Interviewer: The site offers small greasy side chains and exposed backbone, with charged residues around the edge. How does a nanobody cover such a surface while keeping its polar groups satisfied? The protein is the C-terminal domain-containing capsular polysaccharide assembling protein CapF from Candidatus Roizmanbacteria.

Target: MKSVKLRQFTDHRGSLAENTLEKIMLESRHFFVSKSKPGTVRGNHYHKHKSEWFLVIKGECKLCLEDVVTKTGEERAITEKDNVLVHIGPNVAHVFVNTGSSELILLAFVNEVLDHQNPDTYEYKINL

Starting nanobody: EVQLVESGGGLVQAGGSLRLSCVASGIILRKKFMAWYRQPPGNERDWVATILKDETYYADSVKGRFTVSRDNAKNTLYLQMNSLEPEDTATYYCWDTWDKIWGQGTLVTVSS

Folding the sequences together gives this model.
Amino acid sequence: MKSVKLRQFTDHRGSLAENTLEKIMLESRHFFVSKSKPGTVRGNHYHKHKSEWFLVIKGECKLCLEDVVTKTGEERAITEKDNVLVHIGPNVAHVFVNTGSSELILLAFVNEVLDHQNPDTYEYKINL
Amino acid sequence: EVQLVESGGGLVQAGGSLRLSCVASGIILRKKFMAWYRQPPGNERDWVATILKDETYYADSVKGRFTVSRDNAKNTLYLQMNSLEPEDTATYYCWDTWDKIWGQGTLVTVSS
Repeated sequence: MKSVKLRQFTDHRGSLAENTLEKIMLESRHFFVSKSKPGTVRGNHYHKHKSEWFLVIKGECKLCLEDVVTKTGEERAITEKDNVLVHIGPNVAHVFVNTGSSELILLAFVNEVLDHQNPDTYEYKINL
Repeated sequence: EVQLVESGGGLVQAGGSLRLSCVASGIILRKKFMAWYRQPPGNERDWVATILKDETYYADSVKGRFTVSRDNAKNTLYLQMNSLEPEDTATYYCWDTWDKIWGQGTLVTVSS
């Protein structure tokens, strides 16, 4: 699972986490924020062309991945304290499960603008 | 057709224990995201627990008191509830997250 650790600073006021990879910002054309209730899921799809970078802003989740070509799967528990930006590339089906008691808040950057008539989104139920 | 049928609810005194069952038909529980939810009287459904393959996750309010498990031979999901409190009073539902199917629910009443 490809990921980048954000650079962190902490003092008496709190903390700051920042992306240090210029490429992610230069390639991004779209972003969204996802909020999901405890026990619910997001995703169950893959893209043929777009890439996404996800950050857990609040809460905890289990991220499940499956490459739709090789059928190789992997799973990772991610919390707001990890401060990692997870890359999900083409042909990787993904689901985020809210495994915590609070709302799960995800921030995502996408390298393509949403095309309503050709969304590049294909439903896929990961075989666990 | 897929069906989930909960059972095992009833009246129990605070501090007591109860085991709920969810019998599935038309699906194989072994490979599914399964969850327990509960709906307190006059309130929305709240998440209780999730089982994903062999991993389990719990709402903070039930951690250490409730245990979810499944019996693949009987195609049945269980919720063992210990140290019950009056705040656990609710209708408990089995949920198939993948197929988006609810059971009918089983009422648990915890008296003080």

Designer: It has to match shape and charge together. Every structure and binding outcome here is a prediction, untested by experiment. Numbering runs sequentially along each chain, with no antibody scheme. Initially, the binder's CDR1 and CDR3 cover the target's valines, CDR2 reaches the target's K62, T99 and L128, and the framework meets the target around G39 and S101.

Interviewer: Take K31->R in CDR1. The binder's lysine only grazes the target's L128.

Designer: Predicted binding is essentially unchanged. Arginine hydrogen bonds to the backbone of that leucine, but an exposed bond may gain little over one to water. The starting design remains the running best.

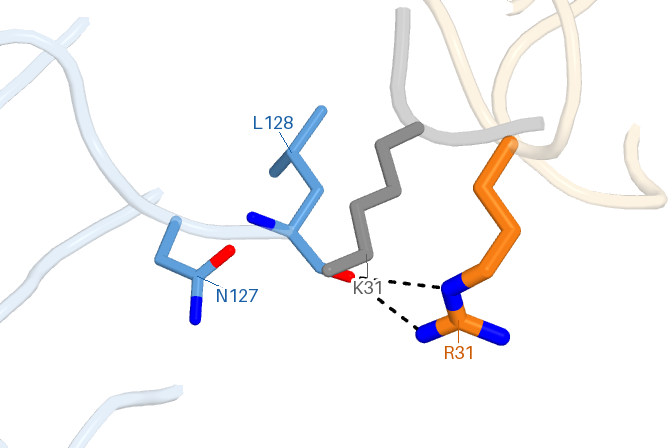
K31->R near the target's N127 and L128, with the old side chain gray, the new one orange and target residues blue. Each close-up shows one of several predicted models, with close polar atoms joined by dashes; some don't hold up in repeat predictions, and the text doesn't count them.

Interviewer: What about K53->Y in CDR2, where the lysine rests against the target's L128?

Designer: This variant is far less likely to bind, by the model, and is dropped. It has no reliable placement, so I can't describe new contacts. A rigid, uncharged ring may suit this spot near the target's acidic E75 poorly.

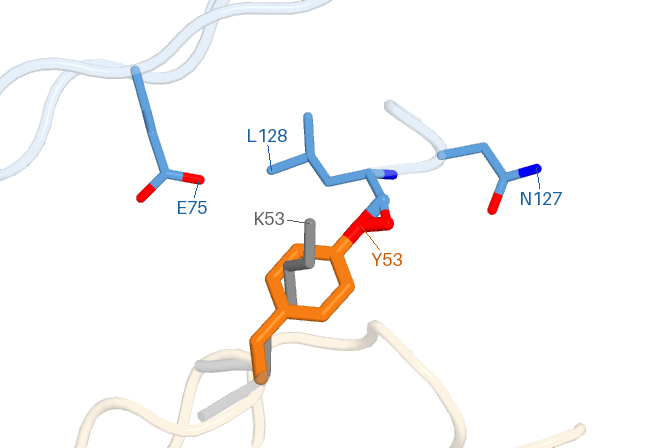
K53->Y with the target's E75, N127 and L128.

Interviewer: The binder's Y57, also in CDR2, lies against the target's T99. What does Y57->S do?

Designer: Predicted binding falls sharply, and the tyrosine stays. The model cannot settle on a complex. Serine keeps a hydroxyl but loses the ring, which probably supplies useful contact surface.

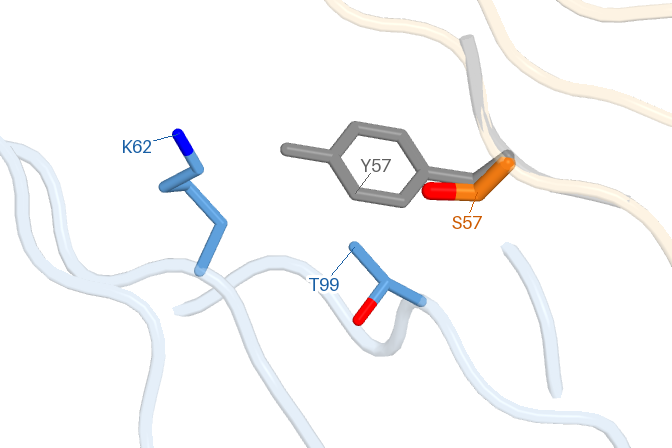
Y57->S laid onto the earlier design's pose, with the target's K62 and T99.

Interviewer: And Y57->K, putting a long, charged chain where the ring meets the target's T99?

Designer: That also greatly reduces predicted binding and is discarded. The pose is again uncertain. Since neither a small polar residue nor a long flexible one substitutes, I infer that the flat ring matters.

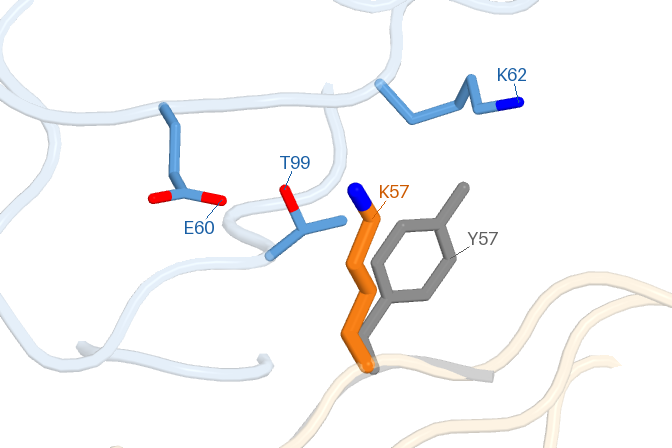
Y57->K laid onto the earlier design's pose, with the target's E60, K62 and T99.

Interviewer: In A59->F, the binder's CDR2 alanine starts out just brushing the target's S101.

Designer: Predicted binding is greatly improved, making this the running best. Phenylalanine lies against that serine, and the binder's D60 gains a hydrogen bond to it, while the binder's W47 loses contact with the target's T99 and G100. The ring probably covers surface that alanine cannot reach. The D60 bond alone is an unlikely explanation, since it also appears with K31->R.

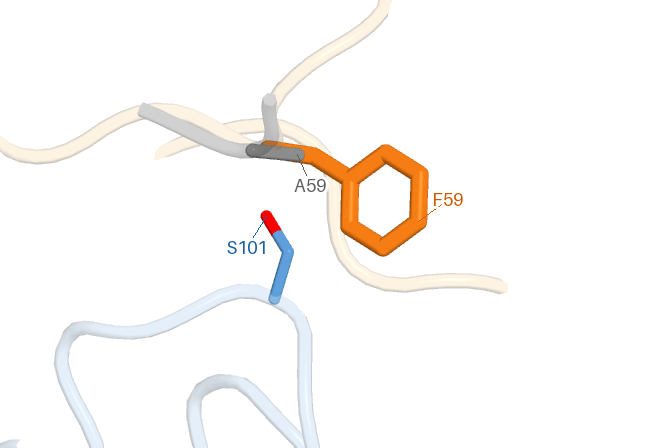
A59->F beside the target's S101.

Interviewer: Does F59->Y alter things, with the phenylalanine now against the target's S101?

Designer: The model finds it about equally likely to bind. Tyrosine keeps the same contact, suggesting that the ring does the work and the hydroxyl adds little. Phenylalanine is carried forward.

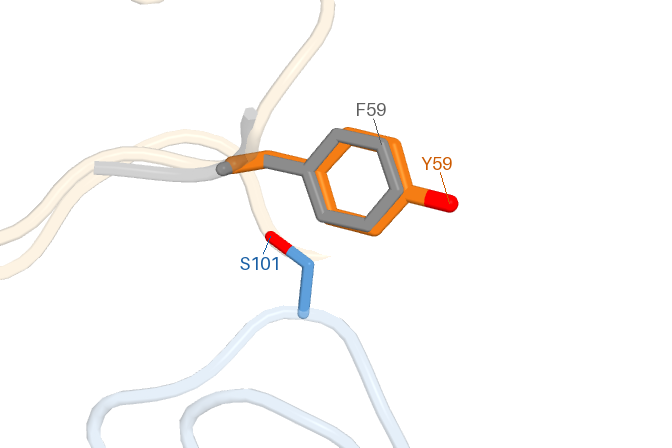
F59->Y beside the target's S101.

Interviewer: How does K31->R fare in this background, where the lysine skims the target's N127 and L128?

Designer: There is no real change in predicted binding, so lysine stays. Arginine only brushes the target's L128, without the backbone hydrogen bond seen earlier. That bond seems incidental.

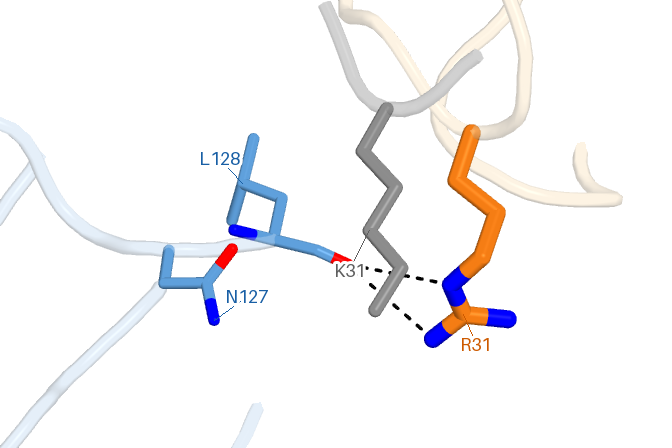
K31->R near the target's N127 and L128.

Interviewer: The binder's K53 now touches the target's L128 and E75, forming a salt bridge with the glutamate. What happens with K53->R?

Designer: Predicted binding holds level, and the running best stands. Arginine preserves both contacts and the bridge. Either residue offers a hydrocarbon stretch for the leucine and a positive tip for the acid, which likely explains the tie.

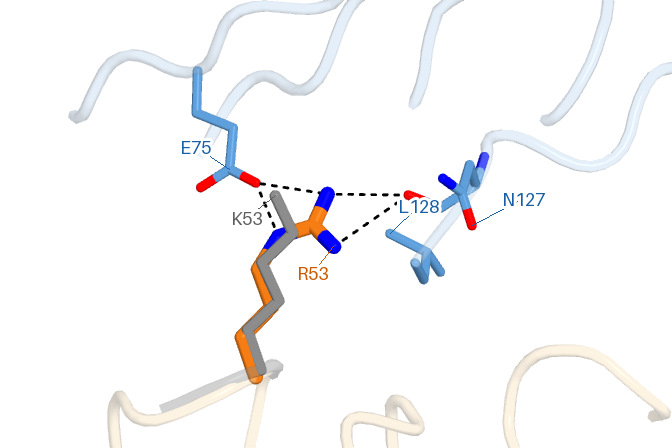
K53->R with the target's E75, N127 and L128.

Interviewer: Consider K32->V in CDR1, where the lysine has no consistent contact with the target.

Designer: The variant is more likely to bind, by the model, and becomes the running best. Valine lightly touches the target's K125 and L128. The binder's W98 picks up the target's Y124, while the binder's D99 loses its salt bridge to the target's K125. Removing a positive charge near that lysine might help, but these contacts don't clearly explain the gain.

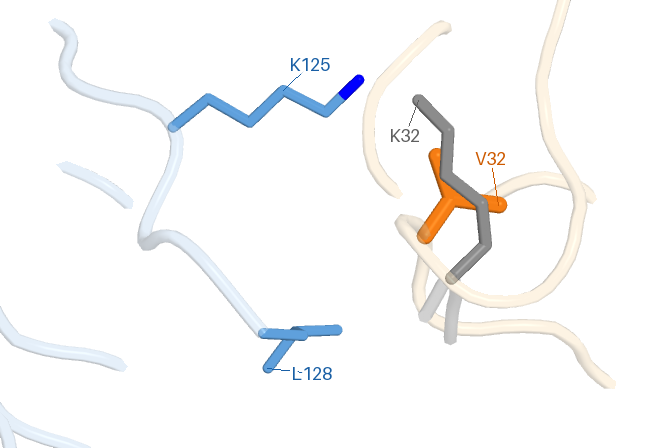
K32->V near the target's K125 and L128.

Interviewer: With that valine in place, what about K53->R? The lysine still pairs with the target's E75 and leans on its L128.

Designer: Predicted binding is unchanged, and lysine is retained. Arginine keeps those interactions and adds a hydrogen bond to the backbone of the target's L128. Again, an extra bond there appears to buy little.

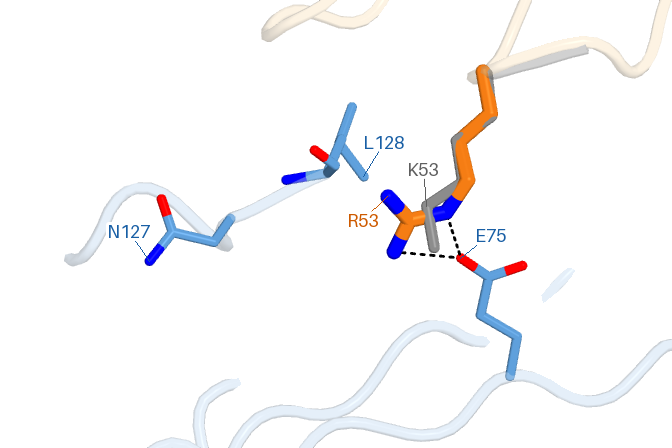
K53->R alongside the target's E75, N127 and L128.

Interviewer: In CDR3, the binder's W98 spreads across the target's N44, Y124 and K125. What does W98->E give?

Designer: Reduced predicted binding, so the swap is rejected. Of those partners, glutamate keeps only K125. The binder's D99 regains its salt bridge to that lysine, and the binder's K53 gains contact with the target's E75. Those gains apparently cannot replace the broad surface of the indole ring.

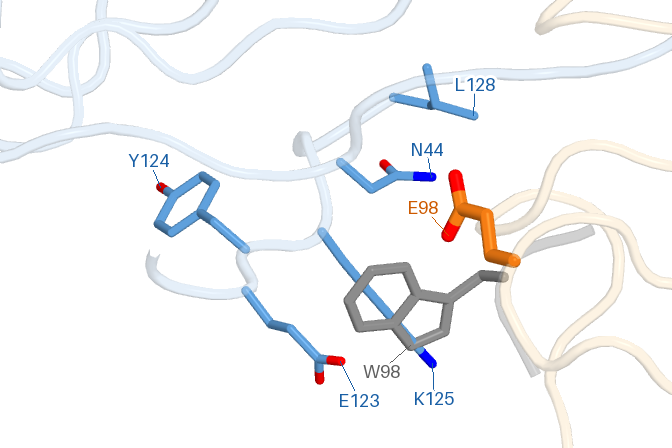
W98->E with the target's N44, E123, Y124, K125 and L128.

Interviewer: F33->V changes a CDR1 ring that sits on the target's V41, V95, V97 and L128. What follows?

Designer: Predicted binding improves, and this is the new running best. Valine makes only light contact with the target's V41, V97 and L128. Meanwhile, the binder's W98 trades the target's Y124 for V41 and V95. The binder's W47 regains the target's G100, and the binder's F59 loses a contact with the target's P38. My reading is that the smaller side chain makes room for W98 to settle onto the hydrophobic patch.

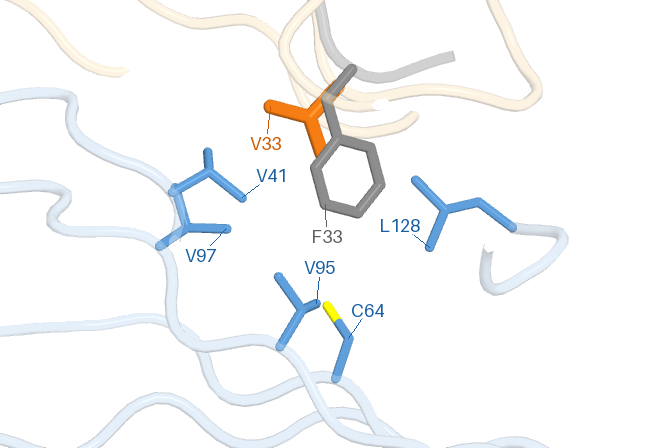
F33->V with the target's V41, C64, V95, V97 and L128.

Interviewer: V32->K restores the binder's original lysine, where valine now just grazes the target's L128.

Designer: By the model, it is about as likely to bind. Lysine grazes the same leucine, and the binder's L52 loses contact with it. Valine stays, though its earlier advantage seems to depend on context, perhaps on having phenylalanine next door.

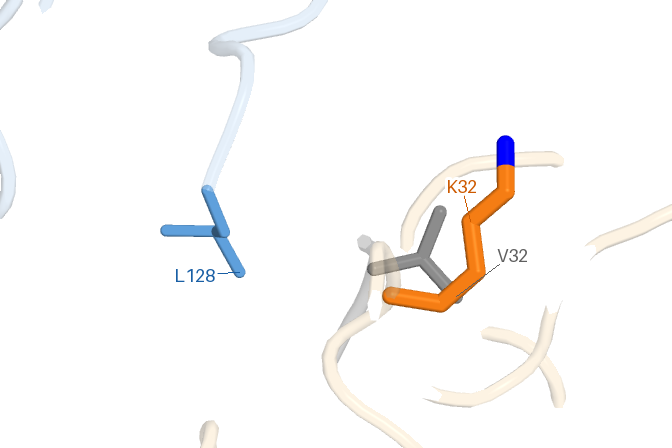
V32->K near the target's L128.

Interviewer: The binder's D99 in CDR3 has a salt bridge to the target's K125 in the running best. What about D99->Y?

Designer: Predicted binding is reduced, and aspartate is kept. Tyrosine hardly reaches the lysine. The binder's W98 shifts from the target's V41 and V95 to Y124, and the binder's L52 loses the target's L128. The cost may come from displacing the tryptophan as well as losing the charge pair, since K32->V loses that bridge and still comes out ahead.

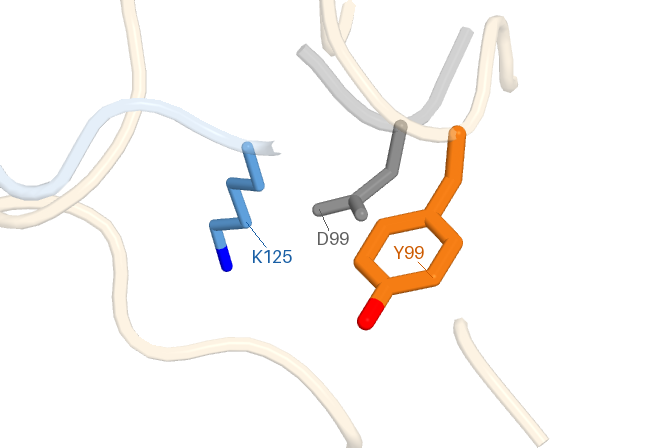
D99->Y beside the target's K125.

Interviewer: How about T50->L in CDR2? The threonine makes only glancing contact with the target's G39 and V97.

Designer: Predicted binding stays much the same, so threonine remains. Leucine sits more fully against both residues. The binder's F59 recovers the target's P38, while the binder's W47 loses the target's G100. The added bulk may simply redistribute contact.

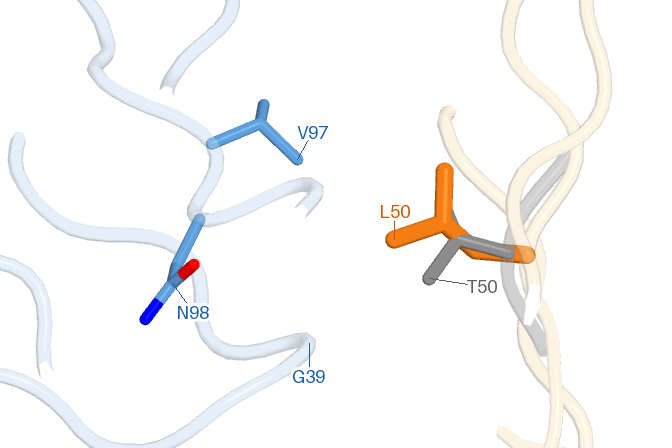
T50->L with the target's G39, V97 and N98.

Interviewer: And K53->P, replacing the lysine that touches the target's L128 and forms a salt bridge with its E75?

Designer: That is far less likely to bind, by the model, and is set aside. Proline keeps the leucine contact but loses the glutamate. The binder's L52 also loses the target's L128, and the binder's W98 loses the target's V41. Proline may distort the loop, but tyrosine fares badly here too while arginine is tolerated, which points to a need for a flexible, positive side chain.

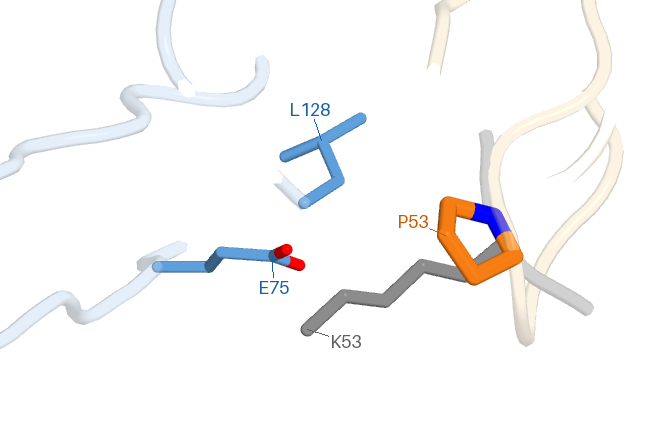
K53->P with the target's E75 and L128.

Interviewer: Which design is best overall?

Designer: The one carrying A59->F, K32->V and F33->V. Its modelled interface is confident, and its predicted binding is much improved over the start.

Final nanobody: EVQLVESGGGLVQAGGSLRLSCVASGIILRKVVMAWYRQPPGNERDWVATILKDETYYFDSVKGRFTVSRDNAKNTLYLQMNSLEPEDTATYYCWDTWDKIWGQGTLVTVSS

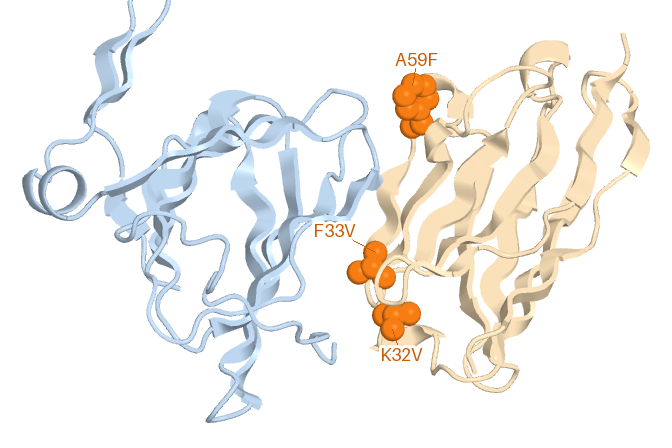
The whole final complex, with the target pale blue, the binder pale orange and side chains that differ from the start as orange spheres.

Interviewer: So what does this target want from a binder?

Designer: The predictions favor a large aromatic at binder position 98, covering the target's V41 and V95 and reaching N44, K125 and L128. Valine at binder position 33 appears to leave it room. They also favor rings in CDR2: tyrosine at 57 against the target's T99, and phenylalanine or tyrosine at 59 against its S101.

For charge, they favor lysine or arginine at binder position 53, facing the target's E75, and aspartate at 99, facing its K125. The binder's E44 and E55 pair with the target's K37 and K62, and the binder's Y37, W47 and D60 hold the surface around the target's G39 and S101, though no swap tests those positions.

The binder's positions 31, 32 and 50 look more forgiving, and extra hydrogen bonds to the target's L128 backbone bring no predicted benefit. The predictions argue against removing the rings at binder positions 57 or 98, placing tyrosine or proline at 53, or replacing the acid at 99 with tyrosine.